The target is bacterial translation initiation factor IF-3: MNKQERKPIGIRRSSPSTKNDETTRINDQIRVSEVRVIDGEGEQIGIIATDVALEMAKSSNLDLVEVSPKAKPPVCRLMDYGKFKYQQSKRSHVAKQNQKVVHLKEVKMKPKIEEHDFQFKLRNALRFLEDGDKVKVGVRFLGRQIAHKDLGVDLLEKFQEQIGEDGCIEQPICSEGRSMHMIIAPPKKKK

The starting design is a 90-residue minibinder: SLEDLRALQEVLFEIIDIIYRGMRKGEPLEDVAEELKEVARERLSPEVAEEVFDIIDDALEENDDYDGFAMMTLHRLDELVEEYEEEVAQ

The predicted pose of the binder on its target:
Amino acid sequence: MNKQERKPIGIRRSSPSTKNDETTRINDQIRVSEVRVIDGEGEQIGIIATDVALEMAKSSNLDLVEVSPKAKPPVCRLMDYGKFKYQQSKRSHVAKQNQKVVHLKEVKMKPKIEEHDFQFKLRNALRFLEDGDKVKVGVRFLGRQIAHKDLGVDLLEKFQEQIGEDGCIEQPICSEGRSMHMIIAPPKKKK
Amino acid sequence: SLEDLRALQEVLFEIIDIIYRGMRKGEPLEDVAEELKEVARERLSPEVAEEVFDIIDDALEENDDYDGFAMMTLHRLDELVEEYEEEVAQ
């Protein structure tokens, strides 16, 4: 059974950069025939053929980046995508550096979280606290659920009760628009 | 609803225009974000507008440059449109 090499024509999955199934399309990944183009300075070029937009990107030593696939036609921007990703990566490192002084992990829940998933989130929070990290425990309401903020409060209080002495409340429950959260710090520990 | 979906799709164009116009004029991201929220408040139902406000606020908190703000805002709005599309197509 000879088979051609494992020469997959494309990447099975792109980068696992997010929980989304898709990543931003750039250059040859953009398959539509027409795009609305915004140049590197923010000037709208207009709606042009994708091939023309690719030539513009190449001429300018930039990438054609699809910033709004759902627009009709899709909107693309000329930018140095490698530089953008590098800066985005540095921003994540800065957040980790700040969290290294005060590590802050997030655990997010929906108001109607199932018990199994609740216990999973709780275990993760306990691990973070054992590692010396702070935990931001949040409840995110889907738009129409915002009228049920009392459920979010109940959920966060249950979470706090089950954490018990394994953590201490640094920031009490606060509400921000369609979400609410609290911050739990590790318990006092010995040197 | 279909009406919410169509309104969201129309707002995308306006959001894109506002962001990149602000970039050309050098406007602070905070001012751009407020303008985006005003458009959402005027054009979308209160429920959909609240979801858009959260997207804008998150993007403003996590980014200090126009491209980061724009990419996050538009990406999250794209996900929201997909949710509405799936509900309507059901």

The site spans target strands (R36, I38, V67, S68, V75, R77), loops (including G40 to Q44 and P69 to K72) and helical residues (Y81, F84, Q88, R91). The binder faces it mainly with helices 1 and 4. All structures and outcomes here are computed rather than measured, so real binding may differ.

Each step alters the working design, the best binder so far, and only improvements carry forward.

## Step 1

Binder Y20 rests against target I38, G42 and R77, and L74 against target V67; E47 has no steady contact. Which should bind more strongly, the Y20E/E47L/L74E variant or the starting design?

Result: The starting design is predicted to be far stronger. The variant has no reliable placement, plausibly because charges replace two packing side chains.

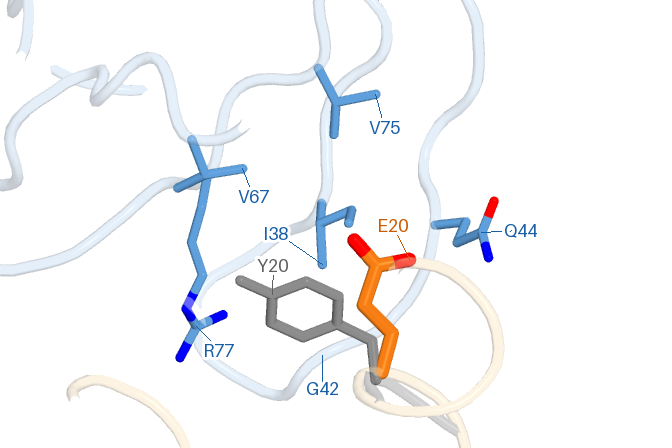
Y20E is overlaid on the earlier pose, with the old side chain gray, the new one orange, and target residues including I38, G42 and R77 blue. Dashes in these pictures mark polar contacts in a single prediction; only those that persist from model to model count as bonds in the text.

## Step 2

Binder R24 salt-bridges target E43 and hydrogen-bonds to the G42 backbone. Binder E62 grazes target R91, and E47 lacks a partner. Would R24E, E47M and E62D leave binding unaffected?

Result: No, predicted binding drops. E24 loses both bonds and puts negative charge beside target E43, which probably repels it.

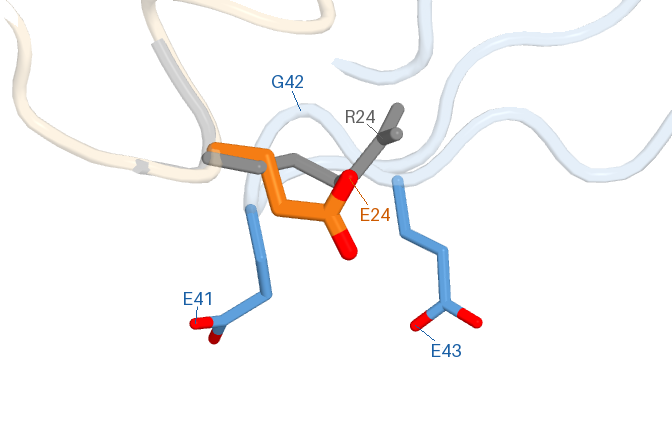
R24E is shown with target E41, G42 and E43.

## Step 3

Binder I16 and L74 meet target V75 and V67 respectively, while E79 has no steady contact. How does predicted affinity change with I16F, L74Y and E79P?

Result: It falls. F16 reaches target I38, V67, S68 and V75, but Y74 moves to target S68, and binder D78 loses its bond to the target K70 backbone. Bulkier rings or a proline in helix 4 may disturb the fit.

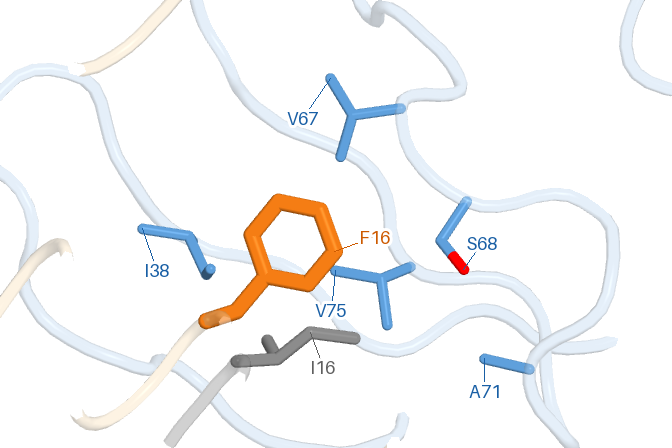
I16F is shown with target I38, V67, S68 and V75.

## Step 4

Y20Q replaces the ring lying on target I38, G42 and R77, and E79Y alters a noncontacting position. Is this an improvement or a regression?

Result: A large predicted regression, with no dependable pose. Losing the ring's broad packing surface is the likelier cause.

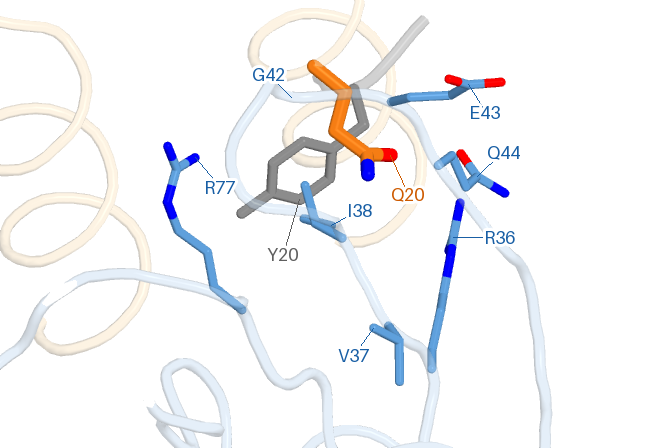
Y20Q appears with target I38, G42 and R77.

## Step 5

Y20S, R24Y and L74Y replace residues whose target partners include I38, E43 and V67 respectively. Should someone ordering this variant expect better or worse binding?

Result: Far worse binding is predicted, and no convincing complex forms. Removing both a ring and a positive charge from helix 1 may be responsible.

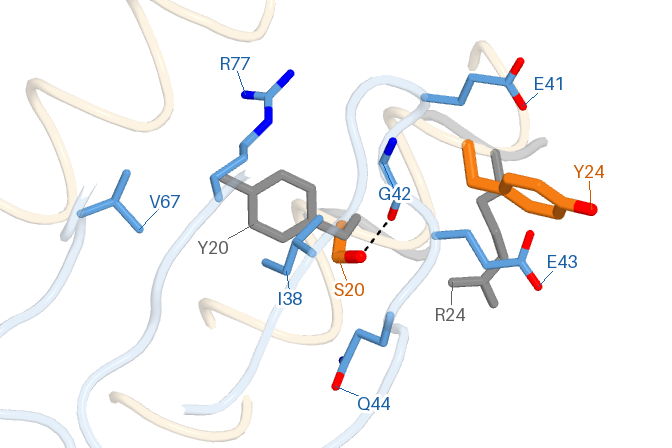
R24Y and Y20S appear with target I38, G42, E43 and R77.

## Step 6

Binder F13 lies against target A71 and K72, Y20 against target I38, G42 and R77, and E82 against target K70. Following F13D, Y20F and E82Q, how does binding compare?

Result: It is predicted to improve, and all three substitutions enter the working design. F20 keeps the ring's contacts, suggesting the hydroxyl is dispensable, while D13 and Q82 only brush the target. In the shifted pose, binder R24 loses its backbone bond but D17 gains a salt bridge to target R36, which may contribute.

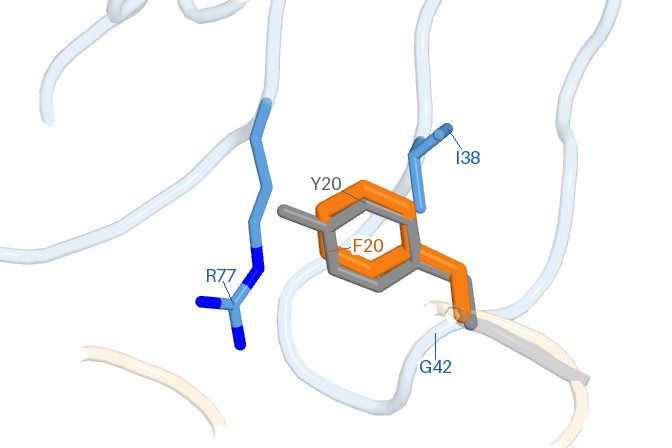
Y20F is shown with target I38, G42 and R77.

## Step 7

Binder I16 touches target V75, N63 grazes target Q88, and E83 has no steady partner. Which should bind more strongly, the I16V/N63Y/E83W variant or the working design?

Result: The working design is predicted to be stronger. V16 touches target R36 and V75, and Y63 hydrogen-bonds to target Q88 and leans on R91. These added contacts do not explain the loss.

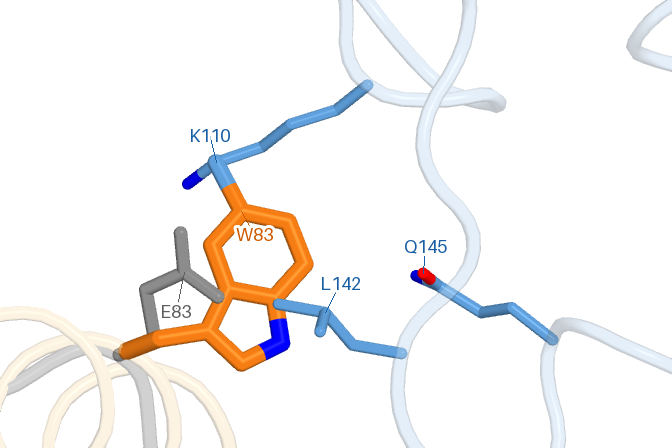
E83W is drawn with target K110, L142 and Q145.

## Step 8

Binder I16 meets target V75, while D78 lies against target P69 and K70 and bonds to the latter's backbone. Binder L80 lacks contact. Would I16D, D78G and L80Q leave binding unchanged?

Result: No, predicted binding drops sharply, leaving no trustworthy pose. Charge against a valine and a flexible glycine in helix 4 are both plausible causes.

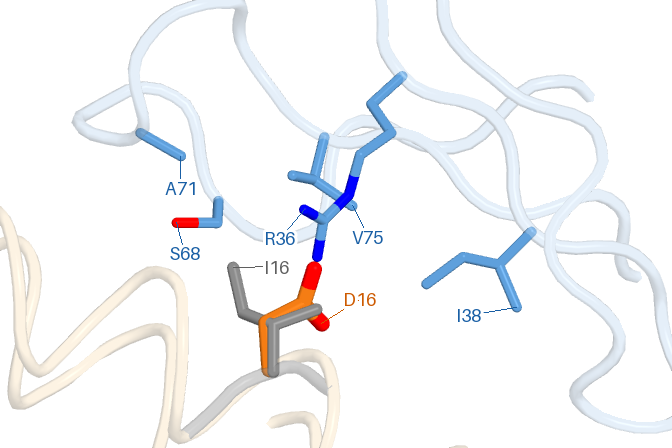
I16D is overlaid on the earlier pose with target R36, I38 and V75.

## Step 9

Binder L74 rests on target V67, and L80 has no steady contact. What happens to predicted affinity with L74P and L80M?

Result: It falls steeply, and the binder cannot be placed reliably. Proline lacks the backbone hydrogen that helices rely on, so it probably distorts helix 4.

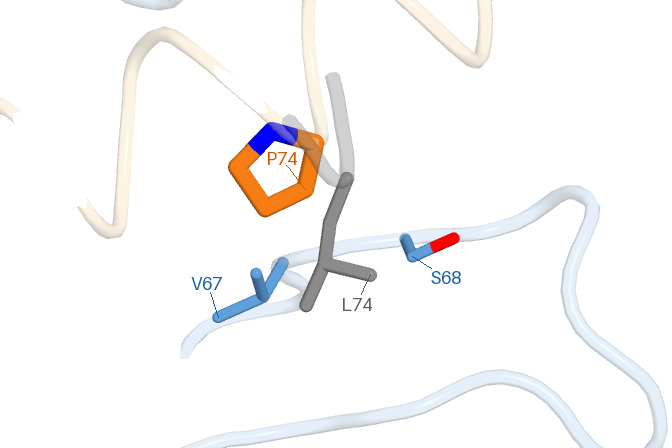
L74P appears with target V67 and S68.

## Step 10

Binder I16 touches target V75, F20 covers target I38, G42 and R77, and M71 meets target V67 and F84. Do I16Q, F20N and M71I bring improvement or regression?

Result: A severe predicted regression, without a credible pose. Polar amides likely suit the hydrophobic strand surface poorly; the effect of M71I cannot be separated.

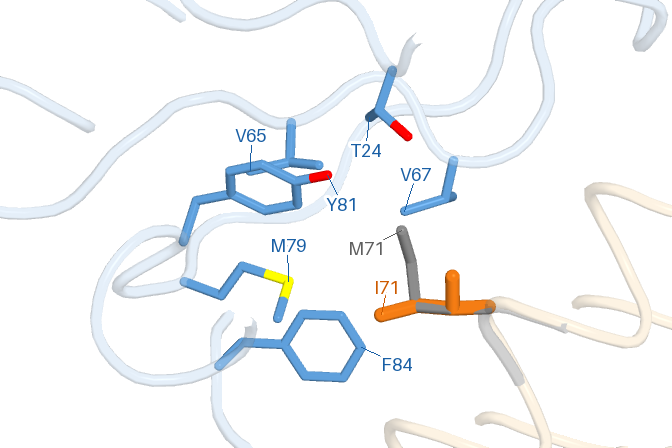
M71I is overlaid on the earlier pose with target V67, Y81 and F84.

## Step 11

Binder Q9 skims target K72, and M71 sits against target V67 and F84. If you ordered the Q9M/M71F variant, would you expect better or worse binding?

Result: Better binding is predicted, and both substitutions are kept. M9 settles against target K72, and F71 against target T24, Y81 and F84. Packing between aromatic rings may help, though neither substitution is tested alone.

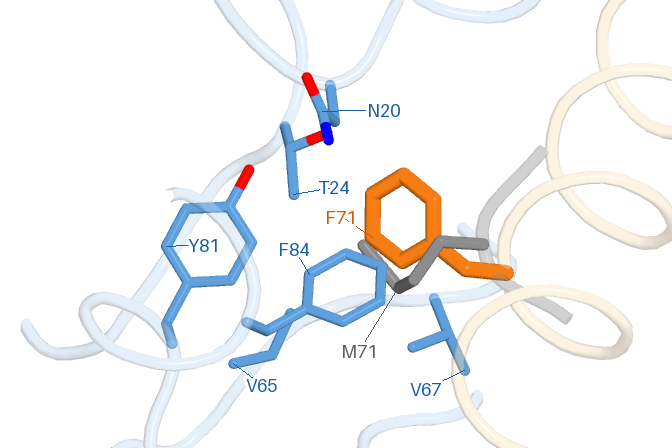
M71F is shown with target T24, V67, Y81 and F84.

## Step 12

Binder R24 pairs with target E43 and again bonds to the G42 backbone; binder L74 touches target V67. How does binding compare after R24L and L74A?

Result: It is predicted to be worse. L24 and A74 still touch target E43 and V67 respectively, but the arginine's bonds are gone, as is the one from binder D17 to target Q44. Lost polar bonds and alanine's smaller surface could both matter.

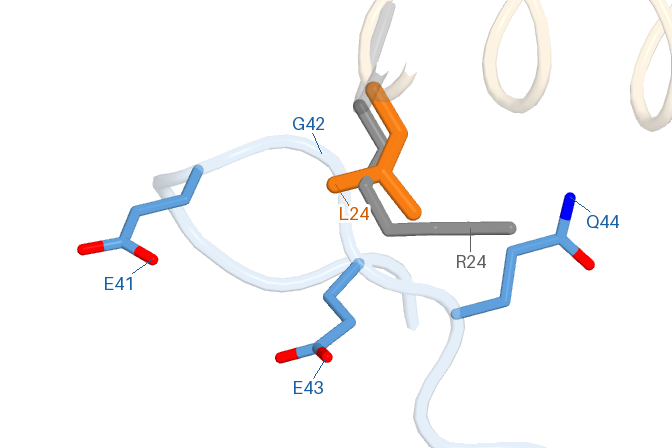
R24L appears with target G42, E43 and Q44.

## Step 13

Binder L12 lies against target K70 and A71, while binder D65 and E85 salt-bridge target R91 and K70 respectively. Which should bind more strongly, the L12W/D65Y/E85D variant or the working design?

Result: The working design, by a wide predicted margin. The variant's placement is uncertain. Tryptophan may crowd the target loop, while the other substitutions remove or shorten acidic partners.

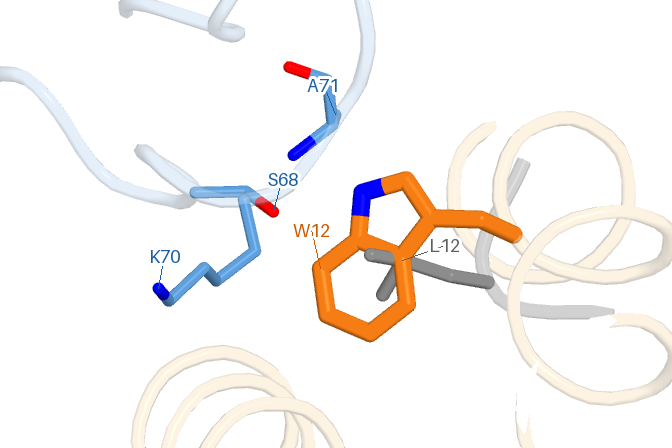
L12W is overlaid on the earlier pose with target S68, K70 and A71.

## Step 14

Binder I16 contacts target V75, whereas E47 and V48 in helix 3 have no steady partners. Would binding be unaffected by I16K, E47D and V48L?

Result: No, predicted binding drops greatly, with no reliable pose. As with aspartate and glutamine, a hydrophilic residue at position 16 probably mismatches target V75.

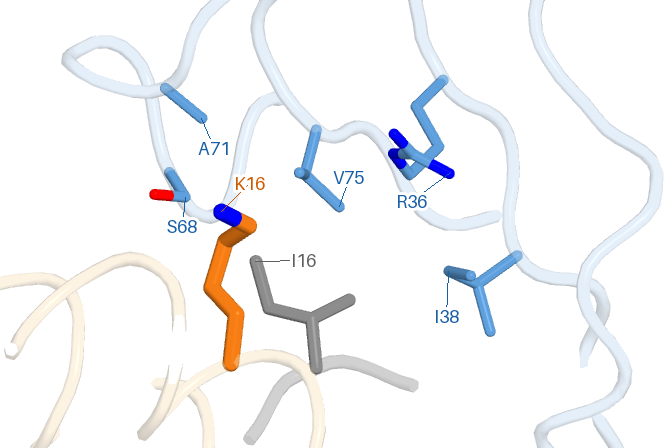
I16K is shown with target R36, I38 and V75.

## Step 15

Binder E85 lies along target K70 and salt-bridges it; the terminal Q90 lacks contact. How do E85Q and Q90N change predicted affinity?

Result: It falls. Q85 hydrogen-bonds to target K70, but a neutral amide apparently cannot replace the charge pairing.

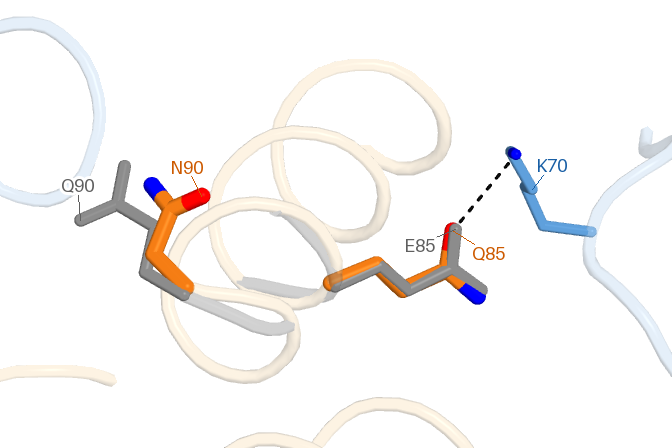
E85Q and Q90N appear with target K70.

## Step 16

Binder E50 and E51 in helix 3 and A70 in helix 4 make no steady target contact. Are E50H, E51P and A70S together an improvement or a regression?

Result: A predicted improvement, and all three join the working design. The pose shifts and S70 just reaches target R77, but the contacts do not explain the gain.

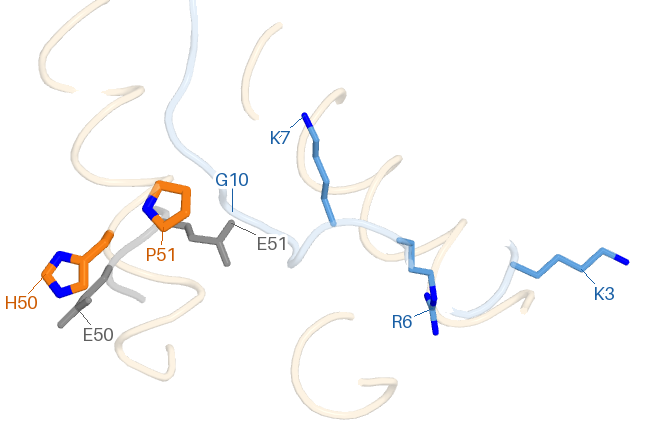
E51P and E50H are drawn with target K3, R6, K7 and G10.

## Step 17

Binder loop residue N63 hydrogen-bonds to target R91, and E47 has no steady partner. Would ordering the E47M/N63D variant be expected to give better or worse binding?

Result: Neither; predicted binding is about the same, so the working design stays. D63 salt-bridges target R91, perhaps adding little because binder D64 and D65 already do so.

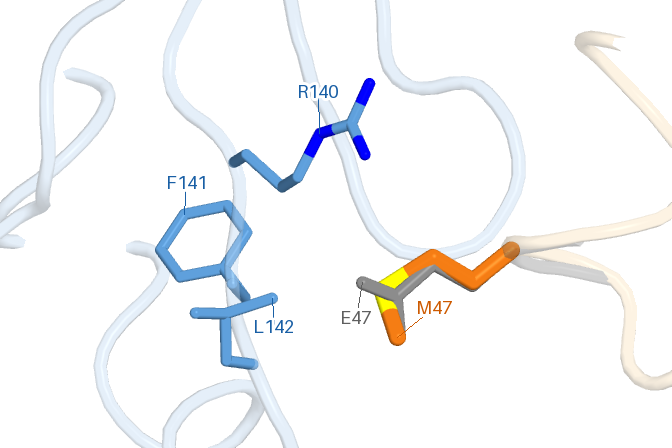
E47M is drawn with target R140, F141 and L142.

## The final design

The best design comes from step 16 and carries Q9M, F13D, Y20F, E50H, E51P, A70S, M71F and E82Q. It is predicted to bind far better than the start, with a confidently modelled interface.

Its sequence is: SLEDLRALMEVLDEIIDIIFRGMRKGEPLEDVAEELKEVARERLSPEVAHPVFDIIDDALEENDDYDGFSFMTLHRLDELVQEYEEEVAQ

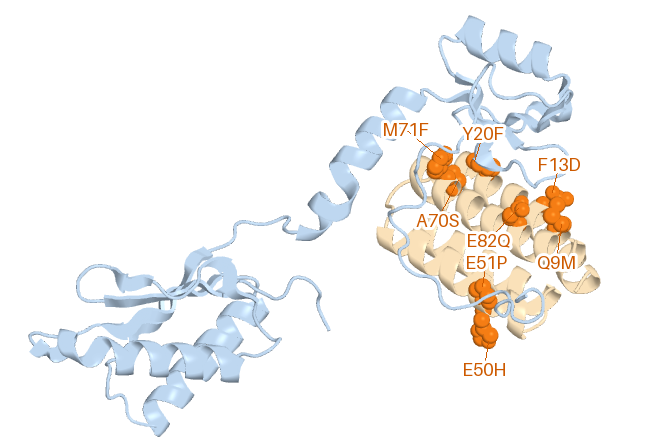
The final complex shows the target in pale blue and the binder in pale orange, with side chains that differ from the start as orange spheres.

## What this target wants

The predictions favor a hydrophobic center: binder I16 on target V75, F20 on target I38, G42 and R77, L74 on target V67, and F71 beside target Y81 and F84. Binder M9 and L12 extend the packing to the target's K70 to K72 loop.

Around this center, they favor complementary charges. Binder R24 pairs with target E43, while binder acids meet target bases: D17 with R36, D64 and D65 with R91, D67 with R77, and E85 with K70. Binder D78 adds hydrogen bonds to target S68 and the K70 backbone.

Because substitutions come in groups, individual preferences remain inferences. The predictions argue against polar or charged replacements for I16 and F20, resizing I16 or L74, a charge or proline at 74, a bulky ring at 12, and losing the charge pairs at 24 or 85.